# Shaping a nanobody against a VOC domain-containing protein

Target, a VOC domain-containing protein or one domain of it: MEKLIHSILAVFPTPNIEETAKYYNEVMGFRMVKYLDVKEPHICLYRDRVEIILTKANSEKIYTNRELYGYGEDSYFITDNQEALQNEFISKGAKIVRPLHITDYNNLEFVLEDIDGRWIAFGMKQK

Starting binder, a nanobody (VHH): QVQLQESGGGLVQPGGSLRLSCAASGSNVSFDSMGWYRQPPGKQREWVATINKSGNPQYADSVKGRFAISRDNAKNTVYLQMNDLKPEDTAVYYCNAADLYGSSWGQGTQVTVSS

Modelled complex:
């Protein structure tokens, strides 16, 4: 039986798509493809099987889940290489706001804050 | 504000043992997770172990089977029992405590494994 939903990608609005793309490239190792000479300029970011689309926000400030709702990450990326990934991000200058920890629902994860203030978690439930 | 205070570091011979402690104090000391990091000489800080409120631990591969993390929630204290110590375990060991809003670090305690 053919699957009808194949995958998901994140769409991240940002005040400055080139500046945010540079951060994702240099700090988090995403490769970028720029679509700047089009009606709606955007940049696609790729790493492994993950895609993020950066779009131009109509605001200088990105309001996060923490700010609007009192808690929460703005995105959760699934990885079983949490230690190696955190080490890479730290070596490239990432702001780690919650270093590797294990949650009460048994996720081993860490959380970074991106250039726009988003909290992005990287983790996986442990067996 | 929260303060984390490590203790128990020192000089030990290869194959020896040490027990580190980290006590949390301050006005808001309820943490989802507590853990240990270390910074070897000339290297970046690396994760060692973490433990949740229920006492479920996770370990870095380099210490699995040799180190044991535990916590005492009534005392807001996390422990690291380090056995079969090797020269590669020489580092400053840092306590970290995390909640929904971020994390706090201790100032570190030196562990030196040397003949």
């Amino acid at each position: 039986m053919e699957k009808l939903i194949h995958s998901i990608l994140a769409v991240f609005p940002t005040p400055n798509i080139e500046e945010t793309a540079k951060y994702y490239n240099e700090v988090m190792g995403f490769r970028m493809v720029k679509y700047l000479d089009v009606k709606e300029p955007h940049i696609c970011l790729y790493r492994d099987r993950v895609e993020i689309i950066l779009t131009k926000a109509n605001s200088e400030k990105i309001y996060t889940n923490r700010e609007l709702y009192g808690y929460g990450e703005d995105s959760y990326f699934i990885t079983d290489n949490q230690e190696a990934l955190q080490n890479e991000f730290i070596s490239k200058g990432a702001k780690i706001v919650r270093p590797l920890h294990i949650t009460d629902y048994n996720n081993l994860e860490f959380v970074l804050e991106d250039i726009d203030g988003r909290w992005i978690a990287f983790g996986m439930k442990q067996k | 504000q929260v303060q984390l205070q490590e203790s128990g570091g020192g000089l030990v011979q290869p194959g020896g043992s040490l027990r580190l402690s980290c006590a949390a104090s301050g006005s808001n000391v309820s943490f989802d997770s507590m853990g240990w990091y270390r910074q070897p000489p000339g290297k970046q800080r690396e994760w060692v172990a973490t433990i949740n409120k229920s006492g479920n631990p996770q370990y870095a591969d380099s210490v699995k089977g040799r180190f044991a993390i535990s916590r005492d929630n009534a005392k807001n204290t996390v422990y690291l029992q380090m056995n079969d110590l090797k020269p590669e375990d020489t580092a400053v060991y840092y306590c970290n405590a995390a909640d929904l809003y971020g994390s706090s670090w201790g100032q570190g305690t030196q562990v030196t494994v040397s003949s």

Residues are numbered sequentially along each chain, not by an antibody scheme. All structures here are models, and whether a replacement strengthens, weakens or preserves binding is computed, not measured.

The site centres on the target's stretch from Val97 to Leu108, where loops flank a short strand of His101, Ile102 and Thr103. It offers nonpolar surface at Pro99, Leu100, Ile102 and Leu108, along with backbone groups available for hydrogen bonds. Helical residues from Glu83 to Ser91 extend the site, as do Gly70, Tyr71, Trp119 and Gln126.

The nanobody meets this surface with its binding loops (CDR1, CDR2 and CDR3) and with its framework. Each variant is built on the running best, which at first is the starting design.

## 1. Ser33→Gln + Asp99→Glu

The binder's Ser33, in CDR1, rests against target His101. Its Asp99, in CDR3, hydrogen-bonds through its backbone to target Arg98.

Predicted affinity for this pair is sharply down, and the starting design stays. The variant has no reliable bound pose from which to read new contacts. Both replacements lengthen a side chain, and glutamine may be too large for the space beside target His101, but the effects cannot be separated.

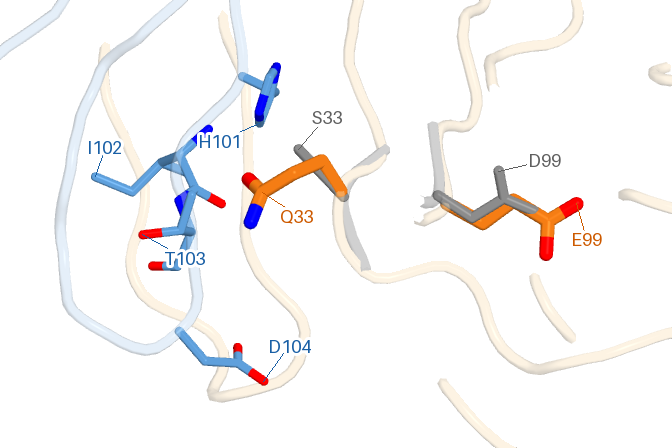
Ser33→Gln + Asp99→Glu, laid onto the earlier design's pose, with old side chains in gray, new ones in orange, and target His101, Ile102, Thr103 and Asp104 in blue. Only one of the repeated predictions is pictured each time, with dashes for its possible hydrogen bonds; the discussion ignores those that don't recur across predictions.

## 2. Tyr101→Phe

Tyr101, in the binder's CDR3, only grazes target Gly70 and Trp119. Phenylalanine keeps its ring and removes its hydroxyl.

With Tyr101→Phe in place, the binder is expected to bind about as well as before, and the replacement is not kept. The new ring brushes the same residues, which suggests that the hydroxyl contributes little.

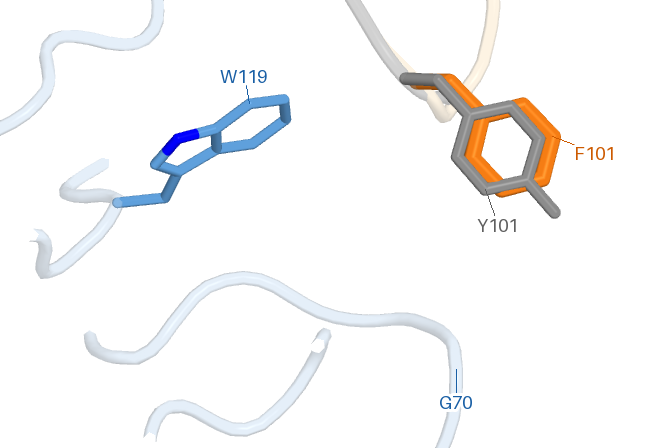
Binder Tyr101→Phe beside target Gly70 and Trp119.

## 3. Asn52→Arg + Leu100→Glu

Asn52, in CDR2, lies against target Ile102, Thr103 and Asp104 and hydrogen-bonds to the backbone of Thr103. The binder's Leu100, in CDR3, makes glancing contact with target Arg98 and Trp119.

The computed reading is a large loss in affinity, so neither replacement is kept. No dependable pose emerges. Asparagine's short amide suits a nearby backbone, and arginine may overshoot it, even with an acidic target residue close by. The new charge at binder position 100 could also be responsible.

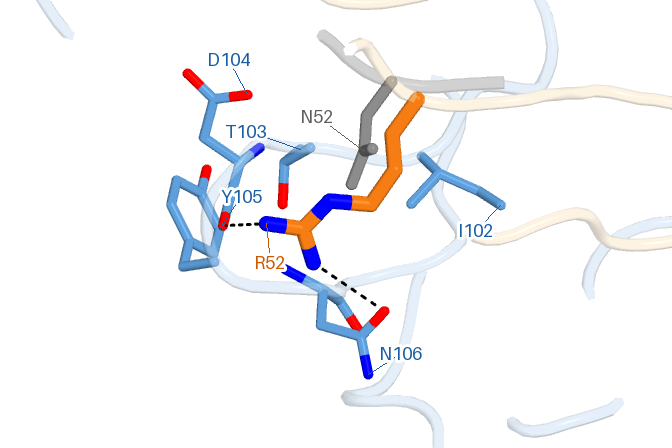
Binder Asn52→Arg with the target stretch from Ile102 to Asn106.

## 4. Pro57→Ile

Pro57 sits in CDR2 and has no lasting contact with the target.

Swapped into the running best, Pro57→Ile boosts predicted binding and is carried forward. Isoleucine itself only skims target Ile102, but its neighbours change: binder Asn56 now meets target Asn106, while the backbone of binder Lys53 loses its hydrogen bond to target Asp104. Proline restricts backbone geometry, so replacing it may let the loop settle more favorably against the target.

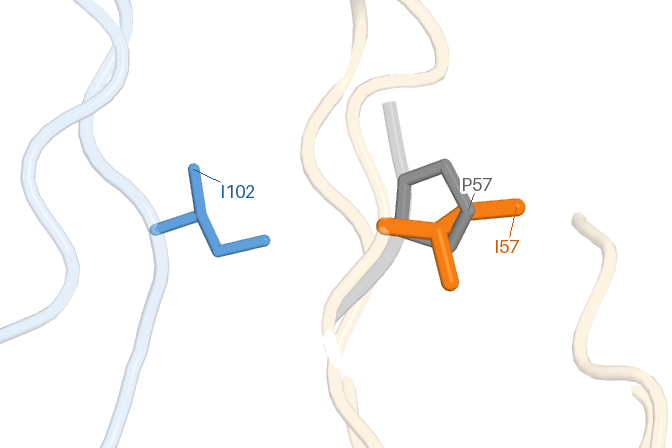
Binder Pro57→Ile near target Ile102.

## 5. Ser33→Thr

In the running best, CDR1's Ser33 touches target His101 and also hydrogen-bonds to the backbone of target Ile102. Threonine keeps the hydroxyl and adds a methyl group.

Predicted affinity is far down, and serine stays. The variant cannot be placed on the target with confidence. A likely explanation is that the space is too snug for a branched side chain, which would keep the hydroxyl from reaching the backbone. That would also fit the glutamine in variant 1.

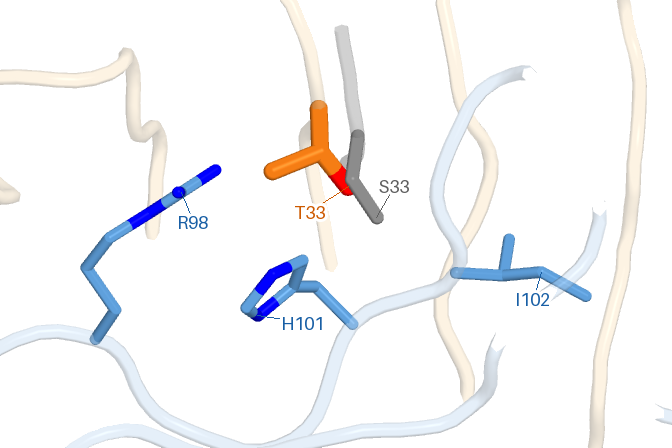
Binder Ser33→Thr with target Arg98, His101 and Ile102.

## 6. Ala98→Val + Leu100→Arg

Both positions are in CDR3. Binder Ala98 contacts target His101, and binder Leu100 now leans on target Tyr71.

With these replacements in place, the binder is predicted to bind better, and it becomes the running best. Valine keeps the contact with target His101 and also reaches target Arg98, while the new arginine stays against Tyr71. Elsewhere, binder Tyr37 regains a hydrogen bond to target Gln86, and binder Gln58 forms one to target Gln126.

Valine may fill space that alanine leaves empty, and arginine can lie along an aromatic ring while keeping its charge near water. Either could account for the gain.

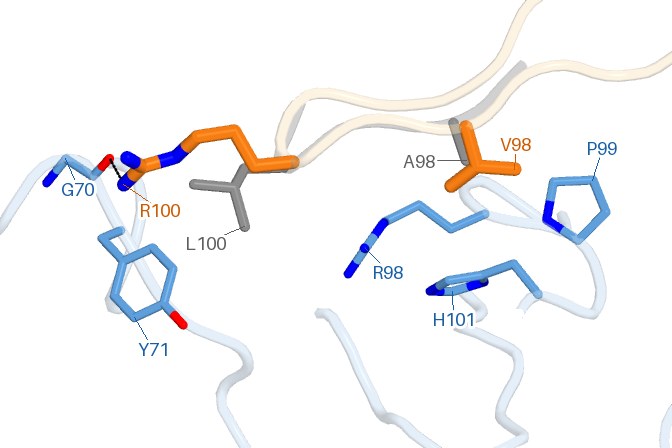
Binder Ala98→Val + Leu100→Arg with target Gly70, Tyr71, Arg98, Pro99 and His101.

## 7. Asn52→Trp + Asn56→Ser + Ser103→Gly

In CDR2, Asn52 touches target Ile102 and bonds to the backbone of target Thr103, while Asn56 lies against target Ile102 and Asn106. In CDR3, Ser103 rests on target Pro99.

The prediction reads as a heavy loss in affinity, and the running best is unchanged. There is no trustworthy pose to inspect. As in variant 3, a bulky residue displaces the amide at binder position 52, making that position a suspect. However, the other replacements trim side chains that touch the target and may share the blame.

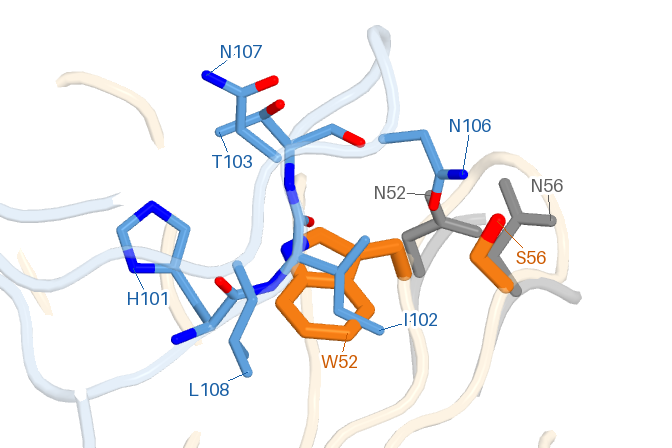
Binder Asn52→Trp + Asn56→Ser, laid onto the earlier design's pose, with target His101 to Thr103 and Asn106 to Leu108.

## 8. Tyr101→Leu

CDR3's Tyr101 now makes only faint contact with target Trp119. Leucine trades its aromatic ring for a branched aliphatic group.

Introduced into the running best, Tyr101→Leu leaves computed binding essentially unaltered and is not adopted. Leucine touches Trp119 just as lightly. Together with variant 2, this suggests a peripheral position that needs neither the hydroxyl nor the ring.

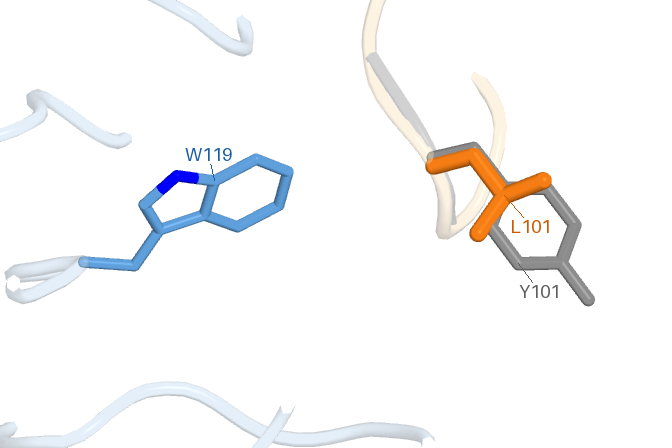
Binder Tyr101→Leu beside target Trp119.

## 9. Ser103→Tyr

Ser103, near the end of CDR3, sits against target Pro99. Tyrosine is much larger.

Predicted affinity is down, so serine stays. Tyrosine contacts both Val97 and Pro99 of the target, but the binder's framework Gln44 loses its contact with target Ile90. The ring may nudge the nanobody away from the helix, so that a local contact comes at a cost elsewhere.

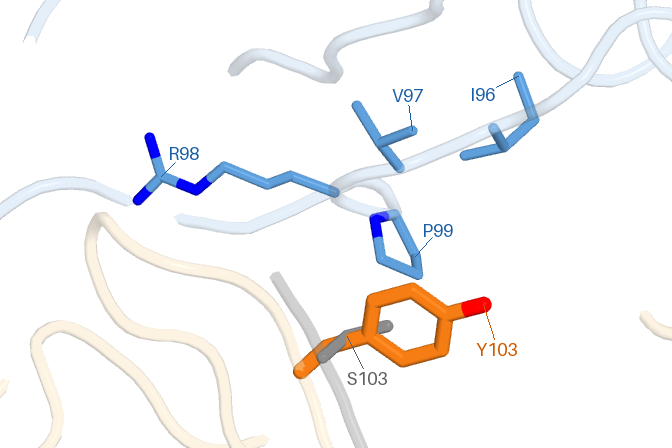
Binder Ser103→Tyr with target Ile96, Val97, Arg98 and Pro99.

## 10. Thr50→His + Val98→Ser + Ser103→Leu

CDR2's Thr50 touches target His101 and Ile102. In CDR3, Val98 meets target Arg98 and His101, and Ser103 meets target Pro99.

With all three in place, the binder is expected to bind far worse, and the variant is dropped. Modelling finds no convincing bound arrangement. Serine gives up valine's nonpolar surface, and leucine adds bulk where tyrosine is unfavorable, so both are plausible causes. The combined result cannot tell us what the histidine does on its own.

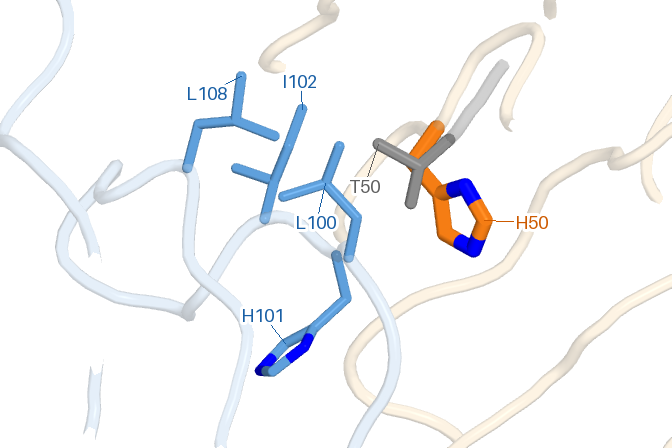
Binder Thr50→His with target Leu100, His101, Ile102 and Leu108.

## 11. Ile57→Leu + Gln58→Tyr + Gly102→Trp

In CDR2, Ile57 skims target Ile102, while Gln58 lies across target Ile102, Leu108 and Gln126 and hydrogen-bonds to the last of these. CDR3's Gly102 is just within reach of target Val97, Arg98 and Trp119.

The computed verdict is a large loss in affinity, and nothing is carried forward. Neither the leucine nor the tryptophan holds a steady contact. Tyrosine still touches target Ile102 and Gln126, but it leaves Leu108 and hydrogen-bonds to Asn106 instead of Gln126.

Elsewhere, binder Asn56 gains a hydrogen bond to target Asn106, and binder Ser103 gains one to the backbone of target Val97 while leaving Pro99. Framework Trp47 also loses target Leu108. The new polar contacts apparently fail to repay the lost nonpolar packing, though no one replacement can be singled out.

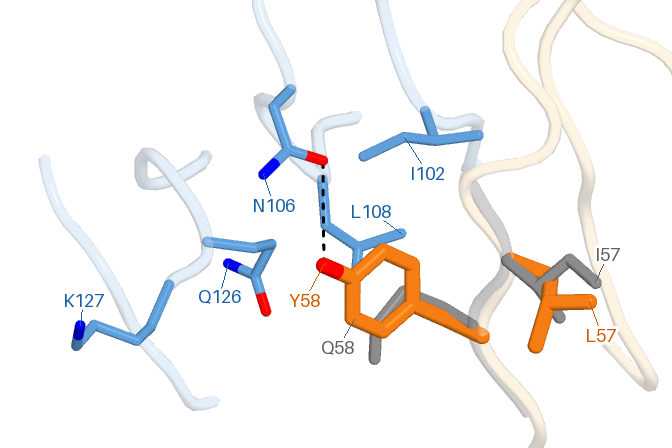
Binder Ile57→Leu + Gln58→Tyr with target Ile102, Asn106, Leu108, Gln126 and Lys127.

## 12. Asn28→Gly + Arg100→Lys

CDR1's Asn28 makes no consistent contact with the target, and CDR3's Arg100 lies against target Tyr71.

Predicted affinity is about level, so the running best stands. Glycine likewise stays clear of the target, and lysine keeps the Tyr71 contact. Lysine and arginine both carry a positive charge on a long chain, which probably lets one stand in for the other.

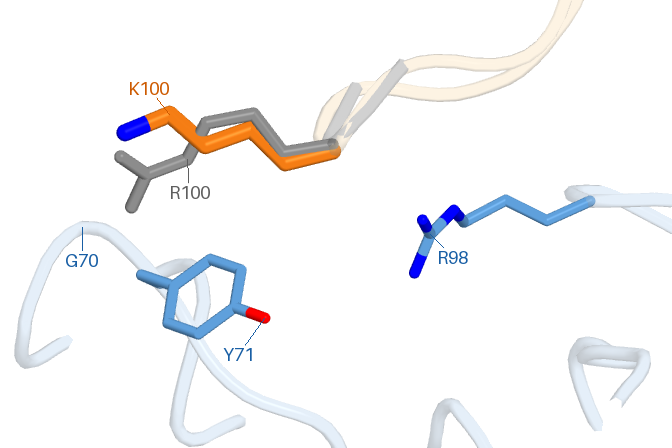
Binder Arg100→Lys with target Gly70, Tyr71 and Arg98.

## 13. Asn56→Tyr + Ile57→Trp

In CDR2, Asn56 touches target Ile102 and Asn106, and Ile57 grazes target Ile102. Both become large aromatic residues.

With this pair in place, modelled binding is much the same, and neither replacement is kept. Each ring meets the same target residues as the side chain it replaces. There seems to be room here, but the added surface finds nothing new to hold.

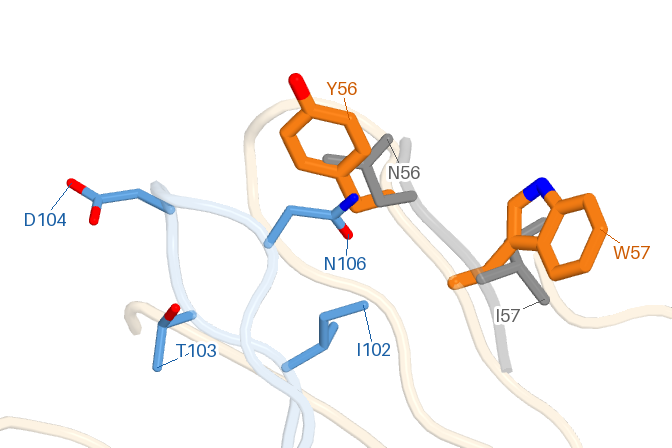
Binder Asn56→Tyr + Ile57→Trp with target Ile102, Thr103, Asp104 and Asn106.

## 14. Thr50→His + Arg100→Lys + Tyr101→Phe

CDR2's Thr50 contacts target His101 and Ile102. In CDR3, Arg100 rests on target Tyr71 and Tyr101 brushes target Trp119.

The prediction reads as a gain in affinity, and all three replacements enter the running best. Histidine sits against target His101 without threonine's Ile102 contact. Lysine stays on target Tyr71, and phenylalanine lightly touches target Gly70 and Trp119.

The lysine and phenylalanine make little difference in variants 12 and 2, which hints at a contribution from histidine, perhaps through ring-to-ring contact. No variant isolates it, though, and the contacts alone do not explain the gain. Its presence in variant 10 shows that a poor combination need not rule out each of its parts.

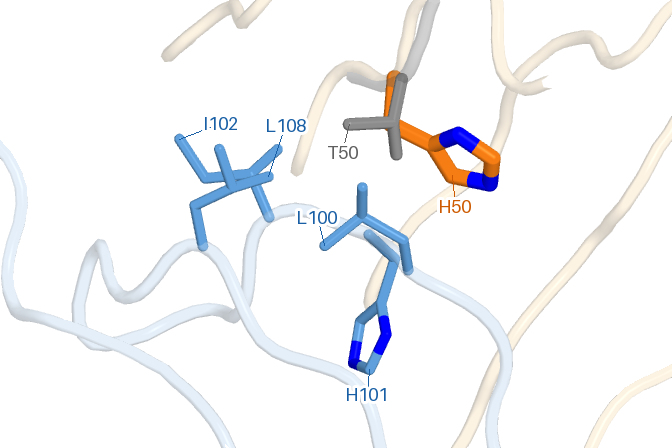
Binder Thr50→His among target Leu100, His101, Ile102 and Leu108.

## 15. Ile57→His

CDR2's Ile57 still has only marginal contact with target Ile102. Histidine offers a more polar side chain.

Swapped into the running best, Ile57→His does not appreciably alter predicted binding, and isoleucine stays. Histidine grazes the same residue. This fits the idea that the gain in variant 4 comes more from removing proline than from adding isoleucine.

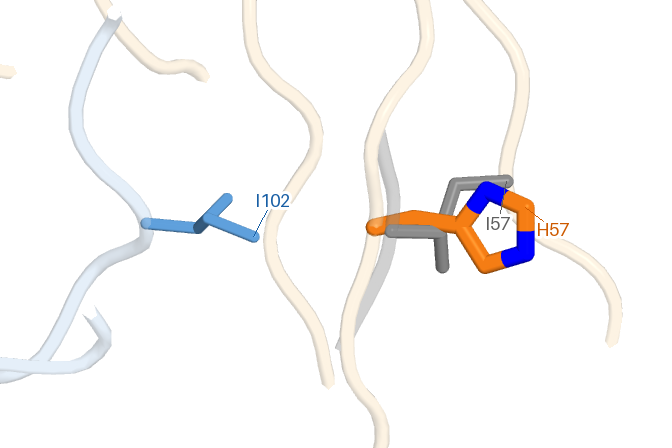
Binder Ile57→His near target Ile102.

## The final design and what the target wants

The overall best is variant 14: QVQLQESGGGLVQPGGSLRLSCAASGSNVSFDSMGWYRQPPGKQREWVAHINKSGNIQYADSVKGRFAISRDNAKNTVYLQMNDLKPEDTAVYYCNAVDKFGSSWGQGTQVTVSS

It differs from the start by Thr50→His + Pro57→Ile + Ala98→Val + Leu100→Lys + Tyr101→Phe. It is predicted to bind far better than the starting design, and its interface is modelled with confidence.

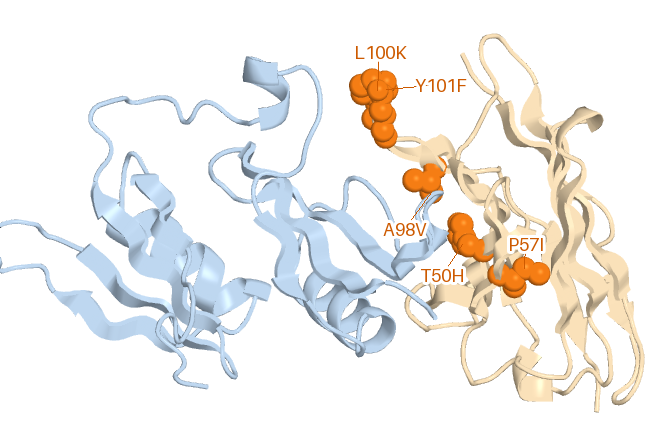
The whole final complex, with the target in pale blue, the binder in pale orange, and side chains that differ from the start as orange spheres.

The predictions favor a binder that fits closely along the target's strand from His101 to Thr103. Small polar side chains, binder Ser33 and Asn52, hydrogen-bond to its backbone. Binder His50 and the compact, nonpolar Val98 sit against target His101, while binder Gln58 covers target Ile102 and Leu108.

The framework carries much of the remaining modelled interface, although no variant tests it. Binder Tyr37 and Trp105 cover target Pro99, binder Trp47 lies on target Glu83, Leu100 and Leu108, and binder Gln44 holds the helix at Asn87 and Ile90. Binder Asp32 sits close to the like-charged target Asp104, a possible weakness that is also untested.

At the edges, the predictions allow more freedom. Binder position 57 accepts several residues in place of proline, position 100 takes lysine or arginine against target Tyr71, and position 101 takes tyrosine, phenylalanine or leucine. The predictions argue against enlarging binder Ser33, even by a methyl group, and against bulk at Ser103. On the weaker evidence of combined replacements, they also discourage large residues at binder position 52 and trading away the packing on target Pro99 and Leu108 for new hydrogen bonds.